# Editing a nanobody against ribosomal protein uL11

Target, large ribosomal subunit protein uL11 from Mycoplasmatota: MAKKNVVRVAKLQFNAGQAKPGPALAGLGIVMPEFTRKFNDETKNRGDEPVPVKITVFKDKSFEFQLFTSPTSYKIKQAAKIESGSKKSKTEKVGKITFEQLREIAEYKLPDLNTESLDKAILTVYGTAMQMGVEVEGIEEFIQKQGGK

Starting nanobody, numbered sequentially rather than by an antibody scheme: QVQLVESGGGLVQAGDSLRLSCAASGRLFSYFNMGWFRQALGKEREFVAVISGSGGSTYYTDSVKGRFTISRDNAKNTVYLQMNSLKPEDTAVYYCARTKGNYVYVNGEDEKYAYWGQGTQVTVSS

Folding the sequences together gives this model.
């Protein structure tokens, strides 16, 4: 069984359905229209959200790619209805979400995280919310249950 | 917890058709690739077909092209394998599988599939 030789791995991001040829793709040496068509078709039901992509390029100019769920920060901004996070997160709060919204984001992000534990995913997403200056209603009850083991 | 449950297998004659179904549990069904593999007695498990999360891209092993069709219904969390013009060589246990991620241009690489069903027997007599 022959395995293809990888010559490049690139991590890019396009909005769903909106990939197009440009300098980032041109530098990979792949057939850009084929990538953009497949990306846009595969992401057509994801609205216009940002989609991270990992592109693996082989020596024979073929490629494959892996799509990821939208960034955690994007989902938090969407839930909190804000445009950007805080530059001074410990002293400036820019939004608030409920614990249920946090949990829903964590469930959404599970495929991209290095854990299958929803509780660990919730803590990871909460950490991102804190770094962005977004408060989470009801997080104290959850943290108490984690610490109480 | 991801669970995959195949159904639709059975004993048929050469030339017949069968439709396999795989019901999947878990969230984000439409995100993941779904595939079918098969294992004949005494042989290694082999790739049969894969479908992308959106349903827009499919890929088949050469021996089934033109005869088998993979499809999915994301509203029902179900993937299908329509098997037409069955041959005795198609006799195998058929497994439904799901990738851990969302891949495009995935071939039959076992390493990308993280979850497997229990399988359903398909037997094709001459």
């Amino acid at each position: 069984m022959a395995k293809k030789n990888v010559v490049r791995v690139a991590k890019l991001q396009f909005n769903a359905g909106q990939a197009k040829p440009g300098p980032a793709l041109a530098g990979l040496g792949i057939v850009m229209p084929e990538f953009t068509r497949k990306f846009n078709d595969e992401t057509k039901n994801r609205g216009d959200e940002p989609v991270p992509v990992k592109i693996t390029v082989f020596k024979d100019k073929s490629f494959e790619f892996q799509l990821f769920t939208s960034p955690t920060s994007y989902k938090i901004k969407q839930a909190a209805k804000i445009e950007s996070g805080s530059k001074k997160s410990k002293t400036e709060k820019v939004g608030k979400i409920t614990f249920e919204q946090l949990r829903e984001i964590a469930e959404y992000k599970l495929p991209d995280l290095n854990t299958e534990s929803l509780d660990k995913a919730i803590l990871t997403v909460y950490g991102t919310a804190m770094q962005m200056g977004v408060e989470v209603e009801g997080i104290e009850e959850f943290i108490q249950k984690q610490g109480g083991k | 917890q991801v669970q995959l449950v195949e159904s639709g297998g059975g004993l048929v004659q050469a030339g017949d058709s069968l439709r396999l179904s795989c019901a999947a549990s878990g969230r984000l069904f439409s995100y993941f690739n779904m595939g079918w593999f098969r294992q004949a007695l005494g042989k290694e498990r082999e790739f049969v077909a894969v479908i992308s999360g959106s349903g827009g891209s499919t890929y088949y092993t050469d021996s089934v092209k033109g005869r088998f069709t993979i499809s999915r219904d994301n509203a029902k969390n179900t993937v299908y394998l329509q098997m037409n013009s069955l041959k005795p060589e198609d006799t195998a246990v058929y497994y439904c599988a799901r990738t851990k991620g969302n891949y495009v241009y995935v071939n039959g690489e076992d390493e990308k599939y993280a979850y497997w069903g229990q399988g359903t027997q398909v037997t094709v007599s001459s």

Every structure and effect reported here was predicted by computer, not measured.

## 1. p.Tyr31Phe + p.Ser52Thr

With p.Tyr31Phe + p.Ser52Thr, predicted binding improved, and this candidate became the best design so far. In CDR1, Tyr31 had hydrogen-bonded to the target's Asp112 and Leu67 backbone. Phenylalanine gave up both bonds but added packing against Leu67 to that on Phe68, Thr69 and Pro111, a largely nonpolar patch that may suit a plain ring. In CDR2, Thr52 kept serine's hydrogen bond to target Glu42. Neither edit was tested alone.

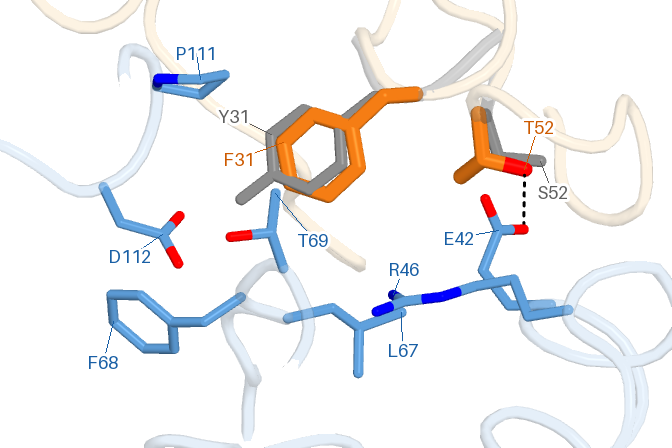
p.Tyr31Phe + p.Ser52Thr near target Glu42, Leu67, Phe68 and Pro111, with old side chains gray, new ones orange and target residues blue. Dashes in these pictures mark polar contacts in a single prediction; the description keeps to bonds found in a majority of the models.

## 2. p.Gly53Tyr

Carrying p.Gly53Tyr, the binder was predicted to fall far short of the best design so far, and the edit was dropped. In CDR2, Gly53 had bonded to target Glu42 through its backbone. Tyrosine reached that residue's backbone, but the binder shifted and CDR1 lost packing on target Phe68, Tyr108 and Pro111. There was probably too little room for a ring.

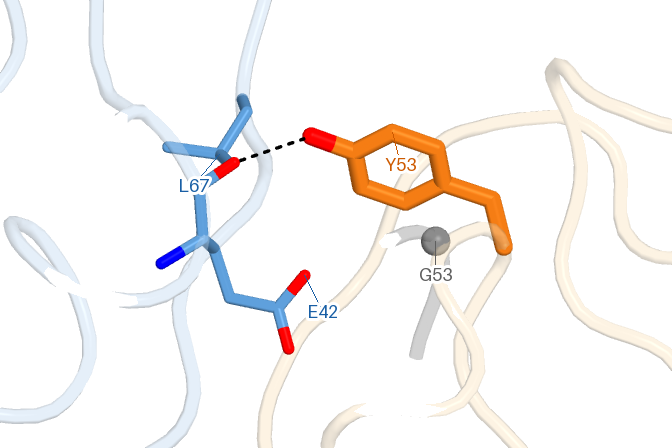
p.Gly53Tyr with target Glu42 and Leu67.

## 3. p.Tyr105Arg + p.Tyr115Phe

When p.Tyr105Arg + p.Tyr115Phe were made in CDR3, the binder was expected to bind worse, so neither was kept. Arg105 packed on target Glu64, as tyrosine had, and added a salt bridge. Phe115 lost tyrosine's faint contact with target Glu116, and the binder's Ser57 lost its hydrogen bond to target Lys38. The new charge pair evidently did not offset the other changes.

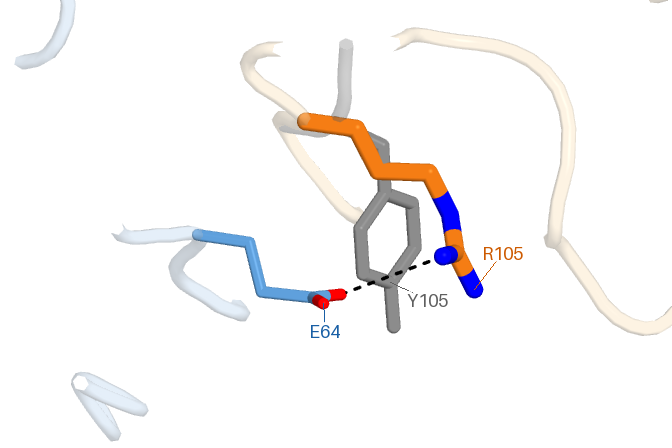
p.Tyr105Arg with target Glu64.

## 4. p.Gly56Asn + p.Lys100Arg

For predicted binding, p.Gly56Asn + p.Lys100Arg was neutral, and the pair was not adopted. In CDR2, Asn56 turned glycine's marginal contact into a hydrogen bond with the backbone of target Asp41. In CDR3, Arg100 only grazed target Pro111, like the lysine before it.

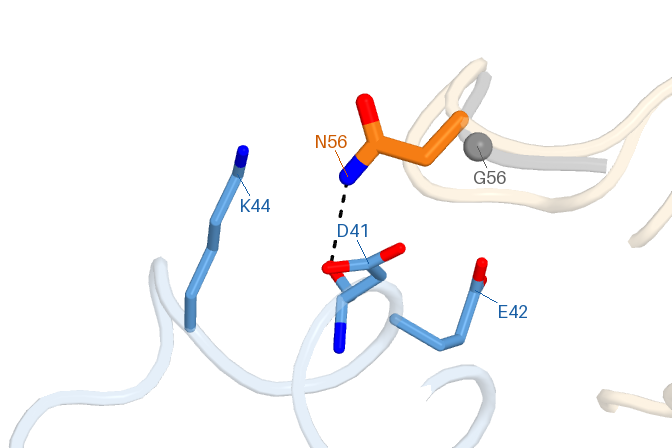
p.Gly56Asn with target Asp41, Glu42 and Lys44.

## 5. p.Phe31Tyr + p.Ser54Leu

The modelled interface with p.Phe31Tyr + p.Ser54Leu was poorer than that of the best design so far, and both edits were discarded. Tyr31 recovered its hydrogen bonds but stopped packing on target Leu67 and Phe68. In CDR2, Ser54 had bound target Glu42 through both backbone and hydroxyl, whereas leucine lay against target Arg46. Binder Gly55 and Ser57 picked up bonds to Glu42, apparently without making up the difference.

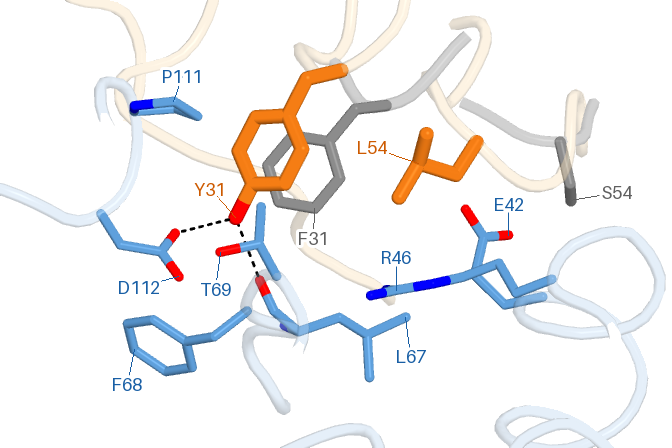
p.Phe31Tyr + p.Ser54Leu with target Glu42, Arg46, Leu67, Phe68 and Asp112.

## 6. p.Arg27His + p.Ser57Thr

With p.Arg27His + p.Ser57Thr, predicted binding held steady, and neither was retained. In CDR1, His27 still packed on the target's helical Glu107 but replaced arginine's salt bridge with a hydrogen bond. In CDR2, Thr57 lost serine's bond to target Lys38, while binder Tyr115 gained one to target Glu116. The salt bridge thus seemed replaceable in this setting.

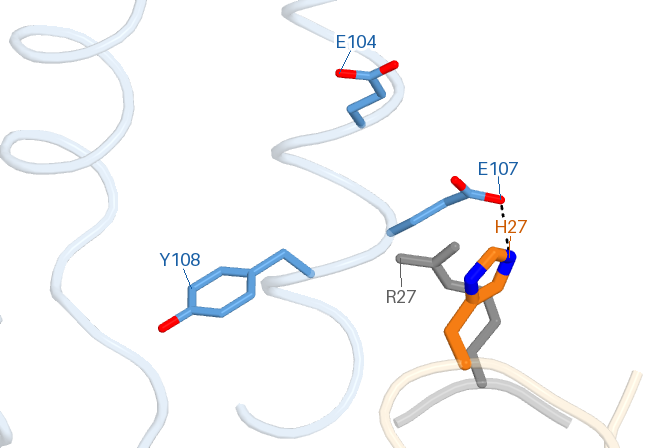
p.Arg27His with target Glu104, Glu107 and Tyr108.

## 7. p.Tyr105Gly

With p.Tyr105Gly included, the binder was predicted to outbind the best design so far, and took its place. Removing the CDR3 ring left little contact with target Glu64 at this position, and binder Ser57 lost its bond to target Lys38, but the neighbouring Val104 now packed on that lysine. Glycine may have let the loop settle against the target in a way that bulky tyrosine and arginine did not.

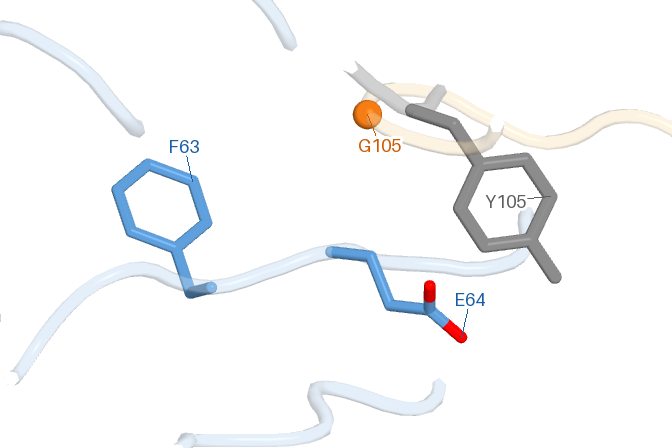
p.Tyr105Gly with target Phe63 and Glu64.

## 8. p.Asn102Gln

Once p.Asn102Gln was made, the binder was expected to bind worse, so asparagine stayed. This CDR3 residue linked two parts of the target, hydrogen-bonding to helical Glu42 and pairing backbone to backbone with Leu67 in a strand. Glutamine preserved both links, but binder Val104 stopped packing on Glu42. The extra methylene may have disturbed a close fit.

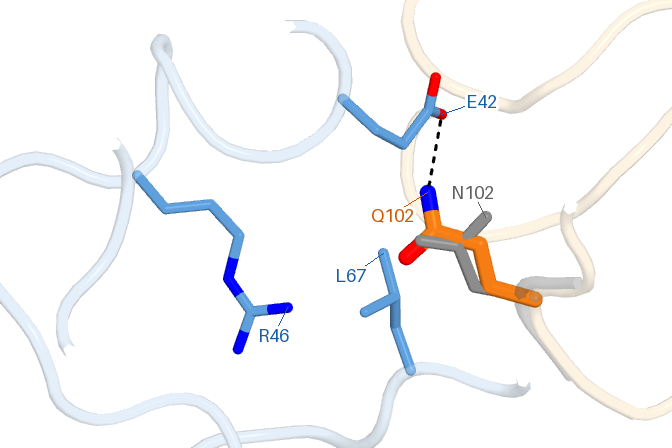
p.Asn102Gln with target Glu42, Arg46 and Leu67.

## 9. p.Thr52Arg + p.Tyr103Leu

For predicted binding, p.Thr52Arg + p.Tyr103Leu was strongly detrimental, and the candidate was set aside. Despite its complementary charge, Arg52 hardly reached target Glu42, which threonine had bonded to and packed against. The binder moved, and Gly53 and Ser54 lost bonds to that glutamate too. In CDR3, Leu103 kept tyrosine's packing on target Gln66, making the long arginine the likelier, though unproven, cause.

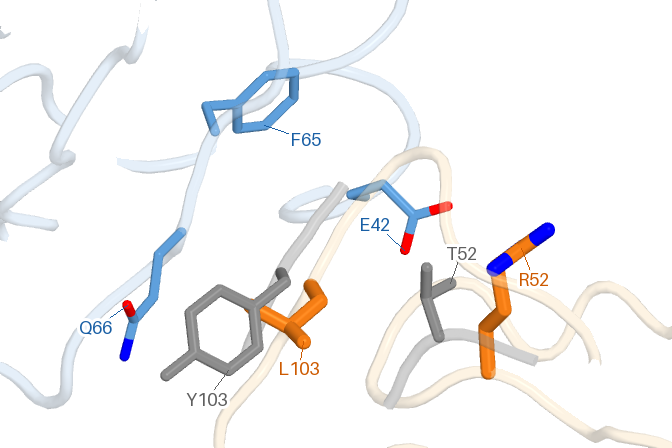
p.Thr52Arg + p.Tyr103Leu with target Glu42, Phe65 and Gln66.

## 10. p.Phe31Tyr + p.Lys100Ile

The computed interface with p.Phe31Tyr + p.Lys100Ile was less favorable, and the best design so far stood. Tyr31 again traded packing on target Leu67 and Phe68 for hydrogen bonds. Ile100, like lysine, merely brushed target Pro111, while binder Asn102 lost its hold on target Glu42. The result fitted a preference for phenylalanine at position 31 without isolating it.

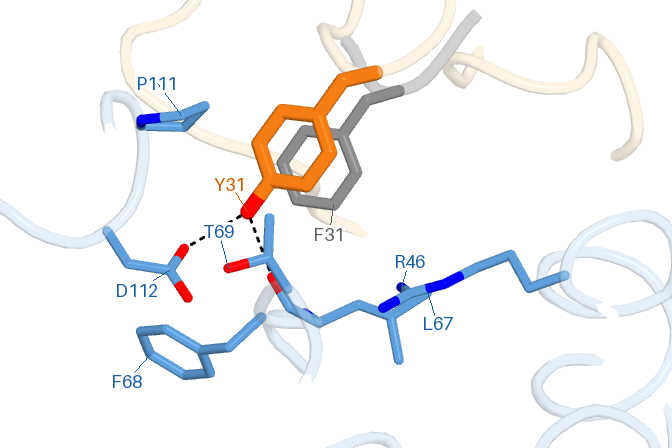
p.Phe31Tyr with target Leu67, Phe68, Thr69, Pro111 and Asp112.

## 11. p.Gly53His + p.Asn102Ile

With p.Gly53His + p.Asn102Ile, predicted binding weakened sharply, and both were dropped. His53 made side-chain bonds to target Glu42, but the adjacent Ser54 lost its backbone bond there. Ile102 still paired with target Leu67 yet lacked asparagine's amide for bonding to Glu42. Binder Phe31 also left target Leu67 and Phe68 for Tyr108. Crowding at 53, lost polarity at 102 or both could have been responsible.

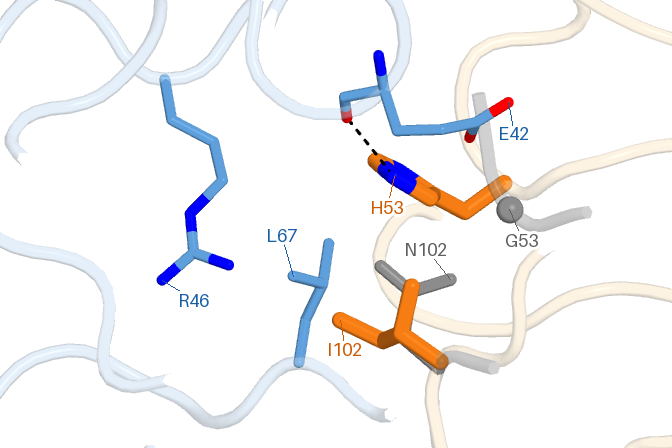
p.Gly53His + p.Asn102Ile with target Glu42, Arg46 and Leu67.

## 12. p.Gly53Glu + p.Tyr103Phe

Bearing p.Gly53Glu + p.Tyr103Phe, the binder was predicted to underperform the best design so far by a wide margin, and the pair was rejected. No reliable binding arrangement emerged, so new contacts could not be read. Phe103 removed only a hydroxyl from the ring that had rested on target Gln66. Glu53, which put bulk and like charge beside target Glu42, seemed the more probable cause.

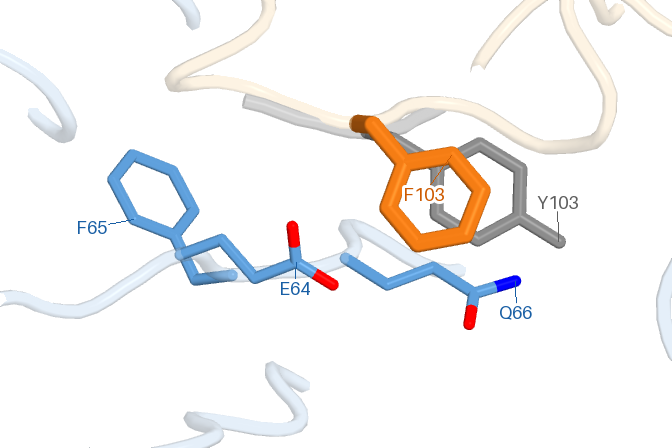
p.Tyr103Phe with target Glu64, Phe65 and Gln66.

## 13. p.Arg27Ser + p.Ser57Asn

When p.Arg27Ser + p.Ser57Asn were made, the binder was expected to bind far worse, and neither was carried forward. Ser27 lost arginine's packing and salt bridge with target Glu107, bonding through its backbone to target Glu104 instead. Position 57 remained peripheral. The binder shifted, separating Phe31 from target Pro111 and breaking the bonds from Gly53 and Asn102 to target Glu42. Unlike histidine, serine may have been too short to hold Glu107.

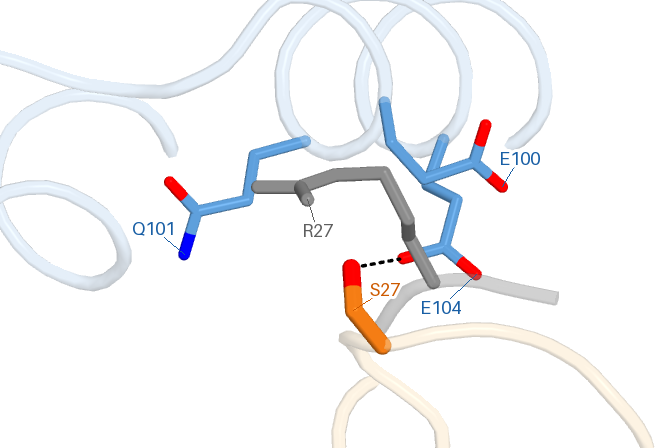
p.Arg27Ser with target Glu100, Gln101 and Glu104, the old binder overlaid on the new pose.

## 14. p.Arg27Lys + p.Gly56Ser

In terms of predicted binding, p.Arg27Lys + p.Gly56Ser was beneficial, giving a new best design so far. Lys27 preserved both the packing and the salt bridge with target Glu107. Where glycine had made little contact, Ser56 packed on target Asp41 and hydrogen-bonded to Glu42. Another small hydroxyl donor plausibly suited this carboxylate, although the two edits were not separated.

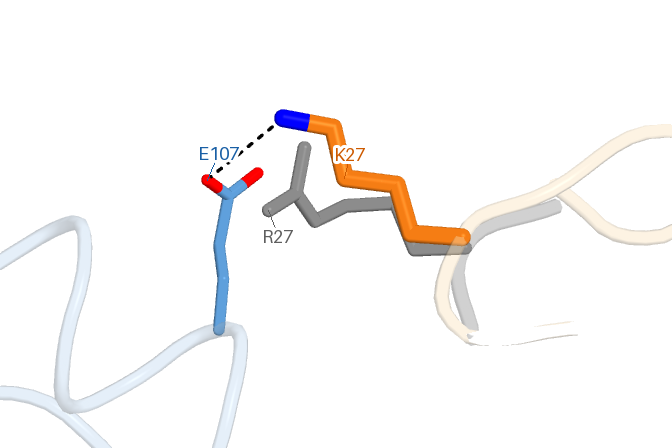
p.Arg27Lys with target Glu107.

## 15. p.Ser54His + p.Ser56Tyr

The modelled interface with p.Ser54His + p.Ser56Tyr was weaker, and both serines stayed. His54 kept only its backbone bond to target Glu42. Tyr56 packed on target Asp41 and Lys44 but lost serine's bond to Glu42, and binder Asn102 lost its bond there as well. The rings seemed unable to reproduce the compact network around that glutamate.

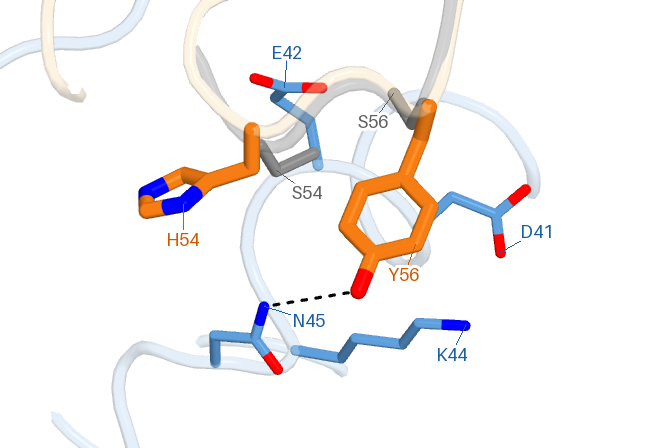
p.Ser54His + p.Ser56Tyr with target Asp41, Glu42, Lys44 and Asn45.

## What the predictions favored

Candidate 14 was the best overall, with a confidently modelled interface and predicted binding far better than at the start. It carried p.Arg27Lys + p.Tyr31Phe + p.Ser52Thr + p.Gly56Ser + p.Tyr105Gly.

Final sequence: QVQLVESGGGLVQAGDSLRLSCAASGKLFSFFNMGWFRQALGKEREFVAVITGSGSSTYYTDSVKGRFTISRDNAKNTVYLQMNSLKPEDTAVYYCARTKGNYVGVNGEDEKYAYWGQGTQVTVSS

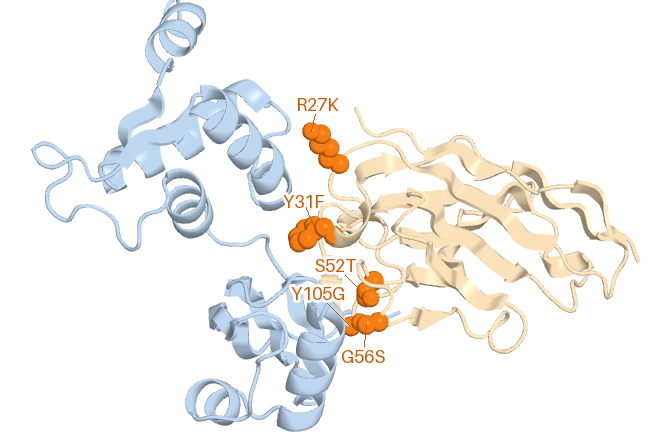
The final complex, with the target pale blue, the binder pale orange and side chains that differ from the start as orange spheres.

The predictions favored surrounding target Glu42 with small hydrogen-bond donors: the binder's Thr52, Ser54, Ser56 and Asn102, and the backbone of Gly53. In CDR3, Asn102 and Val104 paired with the target strand at Leu67 and Phe65, Tyr103 rested on Gln66, and glycine was preferred at 105. In CDR1, nonpolar Leu28, Phe31 and Phe32 covered the patch around target Pro111, while position 27 appeared to need a side chain able to reach and bond to Glu107.

The changes to avoid were bulk at binder positions 52 to 54, replacement of Asn102 and, less certainly, tyrosine at 31 or serine at 27. An added hydrogen bond or salt bridge did not by itself ensure better predicted binding, especially when neighbouring contacts were lost.